Designing a minibinder against a Citrobacter koseri HPt domain protein

The surface this binder covers joins a strand to several helices, and it offers exposed backbone, aromatic and methionine side chains, and scattered positive charges. It belongs to an HPt domain-containing protein from Citrobacter koseri. All structures and binding outcomes here are predictions from modelling, not measurements.

Target sequence: MRVAGELAGVITLPATYFHFRYTGASRCVQGEFIGKLKLRLEQRDRDKVGRMAHRINGGARMMNYTPLKETCEALEVACNNEQDWETIEQLVKCVLEDMVRFNKWLAEKS

Starting binder, 87 residues: QKKGRIIFRIEKISDDFALIRLENTAKGISPEALNRINGAIDYFFDEKNQKIIKKEIKEALENGRSFEVLAPLGENPVEFVELDFIQ

Structure prediction before any mutation:
């Protein structure tokens, strides 16, 4: 990664505000994340499942969407604690259901 | 006298890079606002780049400074994201 930049100050407005010029392209990429999460579950790769949960949780945290934050955290913790695949599979299903709801919630905000 | 403001942006500027911009006139940031900014970094950028970007953001916020940085696009490129906070 290359990191470069110049710094400038600007006046702030309402706290915790997401300005939704955040495009529909992100919804398409969220679909790719759904597919990748399912594939990583099928491969039985806990590390990759947990890392995907962490990344999806980033989106939920960015938008402050609590249901998905909670299910992603539970899934990531389960992967880090090396819980069995029955448990991880149930948590992946919960994450996927919450991702569908999250996508609908995002569409309503636009 | 106006309150401080933090504006965080991610903007695609090419097929390969995003410009990350932090515009900051505040003296600090709430943990909730920082969590949302760090969440965006986790979501849009590859794991190897996340730590570097978060370190720059934290340093700028702690010093009341603004910054811009180019970062390689991850798997989830976005056209434009803006988070706008009042402190």
């Amino acid at each position: 990664m290359r990191v470069a930049g110049e710094l400038a100050g600007v006046i702030t407005l309402p706290a915790t505000y997401f300005h939704f010029r955040y495009t529909g392209a992100s919804r398409c990429v969220q679909g790719e994340f759904i597919g990748k999460l399912k594939l990583r579950l099928e491969q039985r790769d806990r590390d990759k499942v947990g890392r995907m949960a962490h990344r999806i949780n980033g989106g939920a945290r960015m938008m402050n969407y609590t249901p998905l934050k909670e299910t992603c955290e539970a899934l990531e913790v389960a992967c880090n604690n090396e819980q069995d695949w029955e448990t991880i599979e149930q948590l992946v299903k919960c994450v996927l259901e919450d991702m569908v709801r999250f996508n609908k919630w995002l569409a309503e905000k636009s | 006298q106006k309150k401080g403001r933090i504006i965080f942006r991610i903007e695609k500027i090419s097929d390969d890079f995003a410009l990350i911009r932090l515009e900051n006139t505040a003296k600090g940031i709430s943990p909730e606002a920082l969590n949302r900014i760090n969440g965006a970094i986790d979501y849009f950028f590859d794991e190897k780049n996340q730590k570097i970007i978060k370190k720059e953001i934290k340093e700028a916020l702690e010093n009341g400074r603004s910054f811009e940085v180019l970062a390689p696009l991850g798997e989830n490129p976005v056209e434009f994201v803006e988070l706008d906070f009042i402190q």

Each design alters the best design so far, and its changes are carried forward only if predicted binding improves. Changed residues always belong to the binder.

What happens when Phe80 goes to Tyr and Ile86 to Leu? Both lie in the fourth strand: Phe80 grazes the target around Arg21, and Ile86 rests on target Pro14 and Ala15.

Result: predicted binding is weaker. Tyr80 only brushes Arg21, Leu86 has no lasting contact, and the binder shifts. Isoleucine's branched shape may suit this strand better.

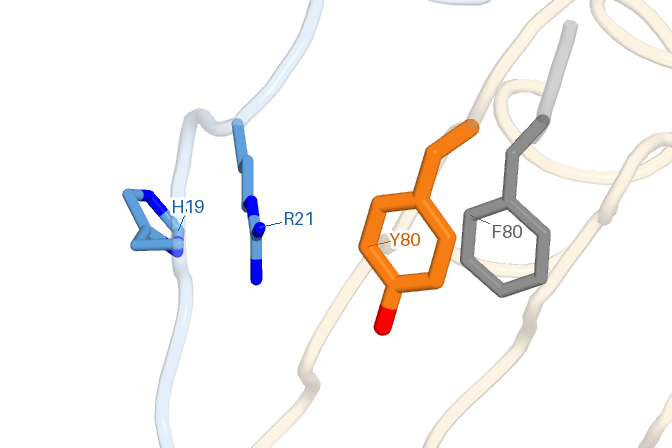
Phe80 to Tyr near target His19 and Arg21, with the old side chain gray, the new one orange and the target blue. Only one of the repeated predictions is pictured each time, with dashes for its possible hydrogen bonds; the text goes by what most predictions agree on, which may be fewer bonds.

How about Ser66 to Trp with Val81 to Tyr? Ser66, in a loop, touches target Leu7, while Val81, in the fourth strand, packs against target Tyr22.

Result: predicted affinity decreases sharply, and no reliable binding arrangement emerges. Either large ring might crowd the interface.

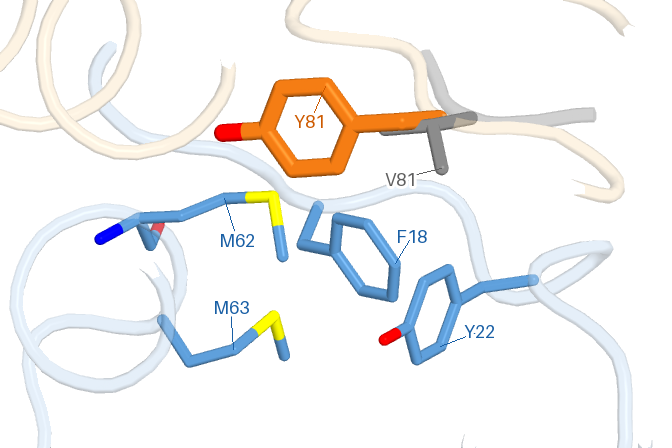
Val81 to Tyr, overlaid on the earlier pose, near target Phe18, Tyr22 and Met62.

What follows from Arg5 to Asn and Ile86 to Ala? Arg5, in the first strand, hydrogen-bonds to the backbone of target Ile11 and touches Thr12. Ile86 lies against Pro14 and Ala15.

Result: the pair is expected to hurt. Neither shorter side chain holds a contact, and either loss could be responsible.

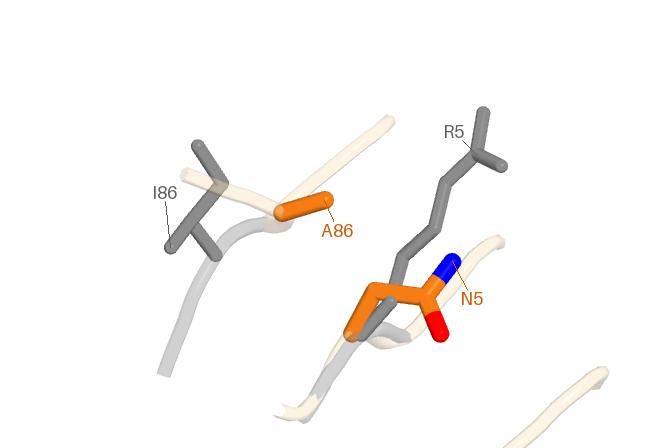
Arg5 to Asn and Ile86 to Ala, with no target residue close enough to draw.

What of Asn76 to Val and Asp84 to Asn? Loop residue Asn76 packs against target Val29 and Phe33. Asp84, in the fourth strand, skims the target from Thr12 to Tyr17.

Result: predicted binding is stronger, making this the best design so far. Val76 meets the same hydrophobic residues, which plausibly prefer a nonpolar neighbor. Asn84 lies against target Tyr17 and pairs backbones with it, while binder Tyr43 and Phe45 gain contacts with target Arg55. The credit cannot be divided between the changes.

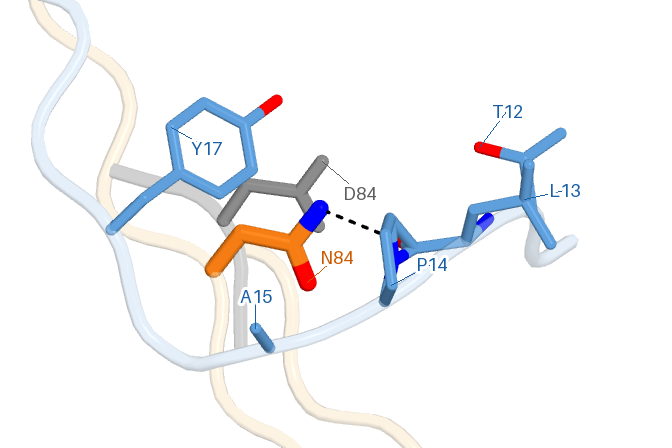
Asp84 to Asn beside target Pro14, Ala15 and Tyr17.

Do Glu23 to Phe and Asn24 to Thr matter? Neither of these second-strand residues keeps a contact with the target.

Result: predicted affinity is about the same. The replacements make no lasting contact either.

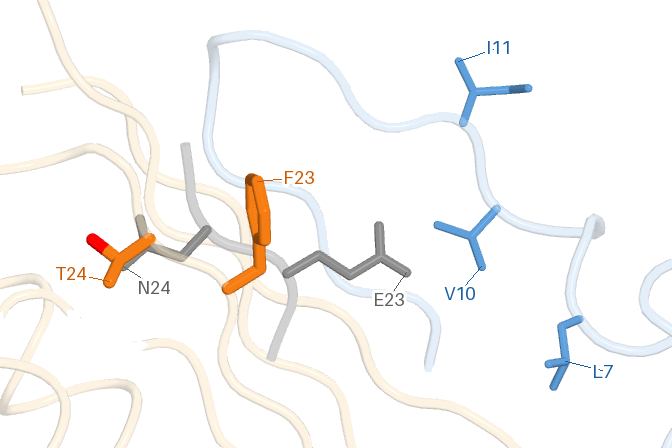
Glu23 to Phe and Asn24 to Thr near target Leu7, Val10 and Ile11.

What about Arg5 to Phe and Ser66 to Tyr? In the current arrangement, both positions have lost their original target contacts.

Result: the calculation shows no real preference. Neither ring finds a steady partner, which probably explains the indifference.

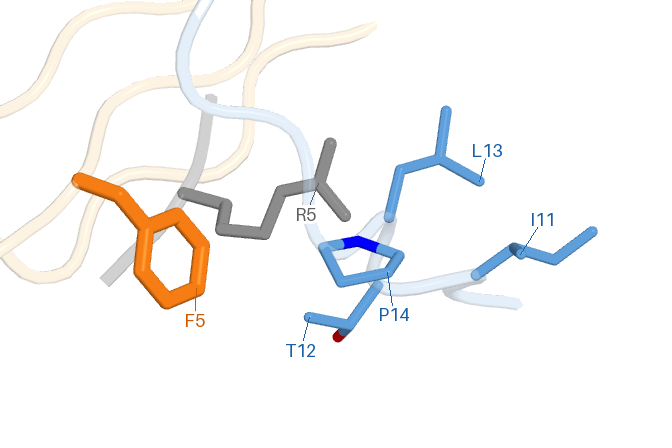
Arg5 to Phe near target Ile11, Thr12 and Pro14.

How do Glu23 to Ala and Glu56 to Ile fare? Like Glu23, Glu56 in the second helix has no stable target contact.

Result: predicted binding hardly moves. Ala23 now touches target Leu7, apparently too little to matter, and Ile56 stays uninvolved.

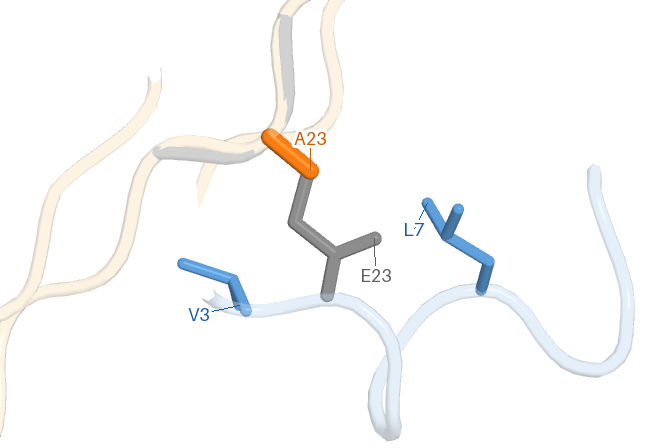
Glu23 to Ala near target Val3 and Leu7.

What if Arg36 and Phe44, in the first helix, both go to Gln? Each packs against target Met62. Arg36 also hydrogen-bonds to that residue's backbone and touches target Asn64.

Result: this is predicted to impair binding. Gln36 keeps the Met62 contacts but loses Asn64. Gln44 leaves Met62 and makes a backbone hydrogen bond to target Arg55, while Tyr43 and Phe45 lose contacts there. Removing hydrophobic cover from the methionine is a plausible cost.

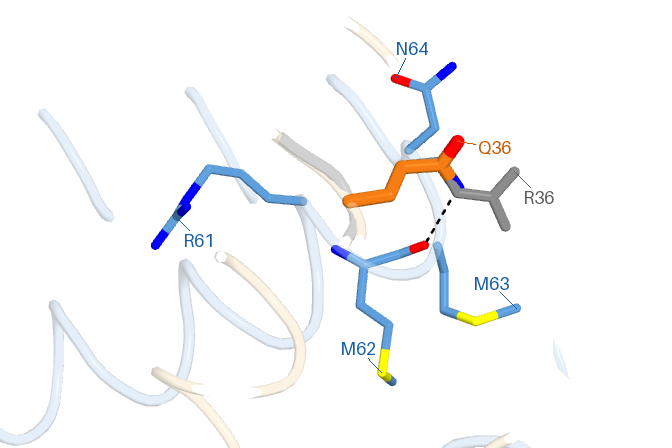
Arg36 to Gln beside target Arg61, Met62 and Asn64.

What comes of Glu23 to Asp and Glu82 to Arg? Glu23 has no steady partner, while Glu82, in the fourth strand, pairs backbones with target His19.

Result: predicted affinity is essentially unchanged. Asp23 stays uninvolved and Arg82 merely grazes His19. The contacts do not explain why losing the backbone bond costs so little.

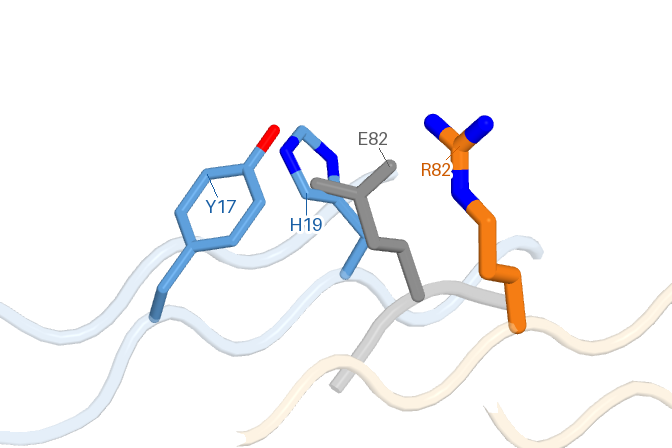
Glu82 to Arg beside target Tyr17 and His19.

And Arg21 to Met with Asn84 to Gly? Binder Arg21, in the second strand, has no lasting contact. Asn84 holds target Tyr17 through packing and backbone pairing.

Result: the pair is expected to make little difference. Met21 gains nothing, and Gly84 pairs with the backbone of target His19 instead, suggesting that the Asn side chain is dispensable.

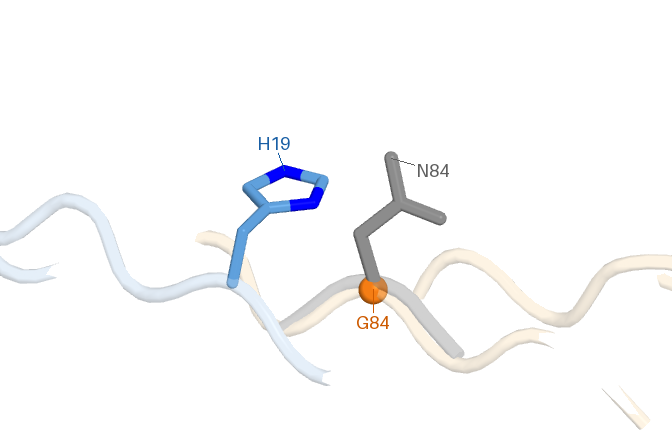
Asn84 to Gly beside target His19.

What do Arg36 to Phe and Leu70 to Phe do? Arg36 engages target Met62 and Asn64, while Leu70, in the third strand, just brushes target Val3.

Result: the calculation strongly disfavors them. Phe36 still touches Met62 but cannot hydrogen-bond through its ring, and binder Glu32 loses its bond to Asn64. Phe70 has no steady contact, though it might disturb the binder's fold.

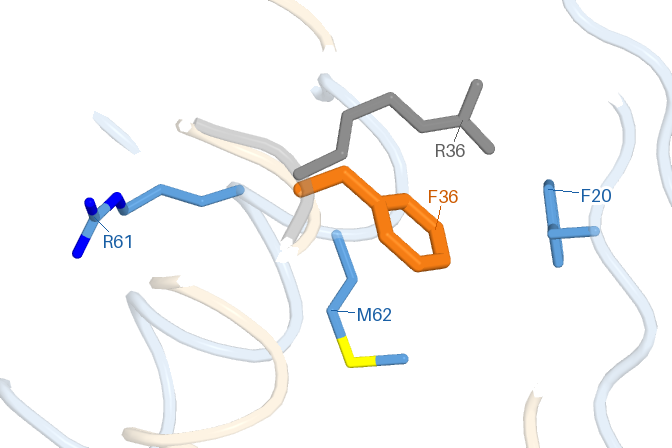
Arg36 to Phe beside target Phe20, Arg61 and Met62.

Is anything altered by Arg5 to Met and Ile7 to Tyr? Neither first-strand residue currently holds on to the target.

Result: predicted binding stays level. Both replacements also lack steady contacts, so this strand seems peripheral now.

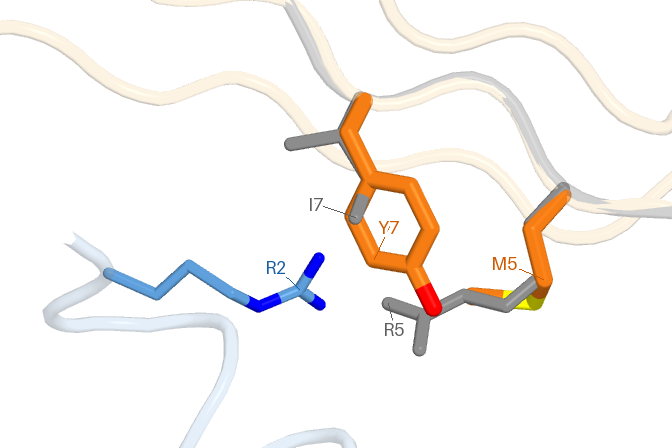
Arg5 to Met and Ile7 to Tyr near target Arg2.

What is the effect of Arg36 to Lys with Val69 to Gly? Arg36 reaches target Met62 and Asn64, whereas Val69, in the third strand, has no target partner.

Result: predicted binding is much weaker. Lys36 keeps the charge and the Met62 packing but not the hydrogen bond. Glu32 again loses Asn64, and binder Lys54 comes near the like-charged target Arg61. Gly69 makes no contact, but glycine may also destabilize the strand.

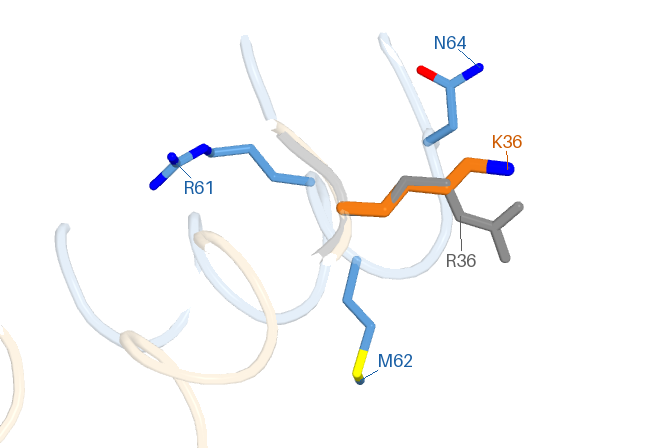
Arg36 to Lys beside target Arg61, Met62 and Asn64.

Where do Ala40 to Leu and Leu83 to Val lead? Ala40, in the first helix, sits against target Met62. Leu83, in the fourth strand, touches both Met62 and target Phe18.

Result: predicted affinity falls steeply, with no dependable placement of the binder. Leu40 may be too bulky, or Val83 too short to fill its space.

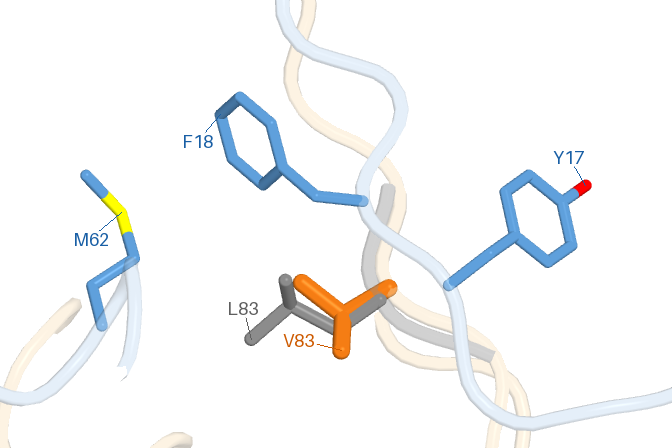
Leu83 to Val, overlaid on the earlier pose, near target Tyr17, Phe18 and Met62.

What about Arg5 to Leu with Arg36 to Tyr? Arg5 remains without a partner, while Arg36 contacts target Met62 and Asn64.

Result: this is expected to hurt badly, and the complex cannot be modelled with confidence. Since position 5 tolerates Phe and Met, Tyr36 is the likelier cause.

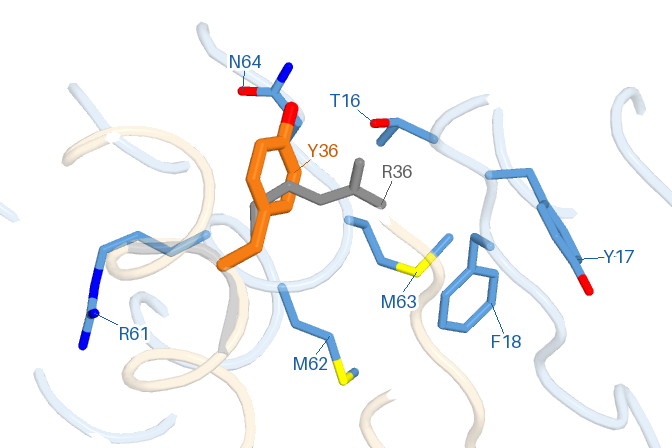
Arg36 to Tyr, overlaid on the earlier pose, near target Phe18, Met62 and Asn64.

How does the binder respond to Glu23 to Tyr and Ser66 to Arg? Neither old residue steadily touches the target.

Result: predicted binding is much as before. The longer side chains also find no lasting contact.

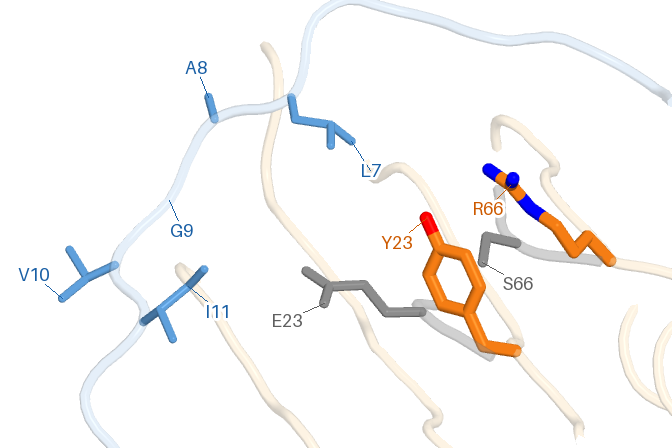
Glu23 to Tyr and Ser66 to Arg near target Leu7 through Ile11.

What happens with Ile7 to Met and Phe44 to Asp? Ile7 has no target partner, while Phe44 covers target Met62.

Result: predicted affinity decreases. Met7 stays uninvolved. Like Gln44, Asp44 trades Met62 packing for a backbone bond to target Arg55, and Tyr43 and Phe45 lose contacts there. The repetition suggests that position 44 needs a hydrophobic side chain.

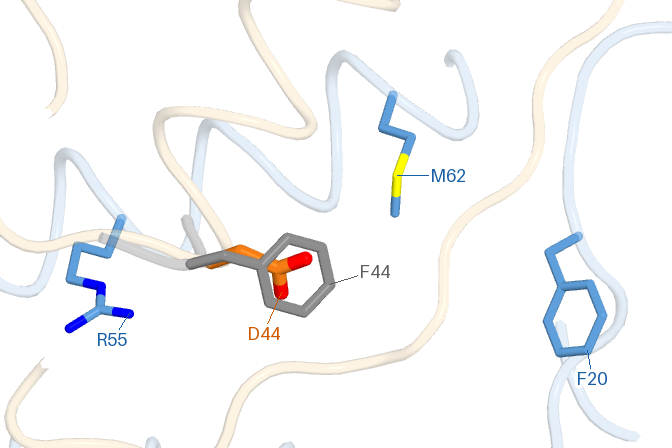
Phe44 to Asp beside target Phe20, Arg55 and Met62.

What do Asn35 to Asp and Asn84 to Ser bring? Asn35, in the first helix, hydrogen-bonds to and packs against target Arg61. Asn84 pairs with target Tyr17.

Result: the changes are predicted to improve binding, and both are kept. Asp35 retains the packing and forms a salt bridge with Arg61, while Ser84 pairs backbones with target His19. Gly84 makes the same switch without benefit, so the added negative charge is the likelier source, though it is not tested alone.

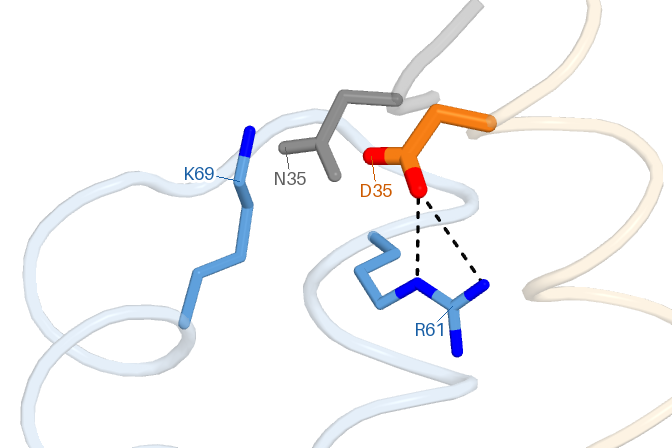
Asn35 to Asp beside target Arg61 and Lys69.

This last design is the best overall. It carries Asn35 to Asp, Asn76 to Val and Asp84 to Ser, and its predicted binding is far stronger than the starting binder's, with a confidently modelled interface.

Final sequence: QKKGRIIFRIEKISDDFALIRLENTAKGISPEALDRINGAIDYFFDEKNQKIIKKEIKEALENGRSFEVLAPLGEVPVEFVELSFIQ

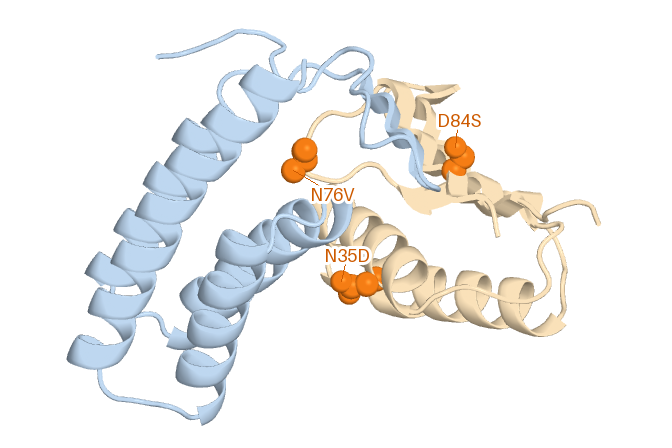
The whole final complex, with the target pale blue, the binder pale orange and side chains that differ from the start as orange spheres.

What, then, does this target want? The predictions favor close packing around target Met62, supplied by a small Ala40, aromatic Tyr43 and Phe44, and the long side chain of Arg36. They favor nonpolar Val76 against target Phe33, Val81 against Tyr22, and Leu83 against Phe18 and Phe20. The binder's fourth strand pairs with the target backbone from Tyr17 to Thr23, where position 84 can be small and Ile86 seems worth keeping.

Around this core, the modelled interface matches the target's positive charges with acids: Asp35 and Asp42 face Arg61, Asp46 faces Arg55, Glu47 faces Arg51, and Glu75 faces Lys36. Binder positions 5, 7 and 23 appear permissive but offer no gain. The calculations disfavor designs that replace Arg36, put a polar residue at 44, or resize the side chains at 40, 81 and 83, although each warning rests on paired changes.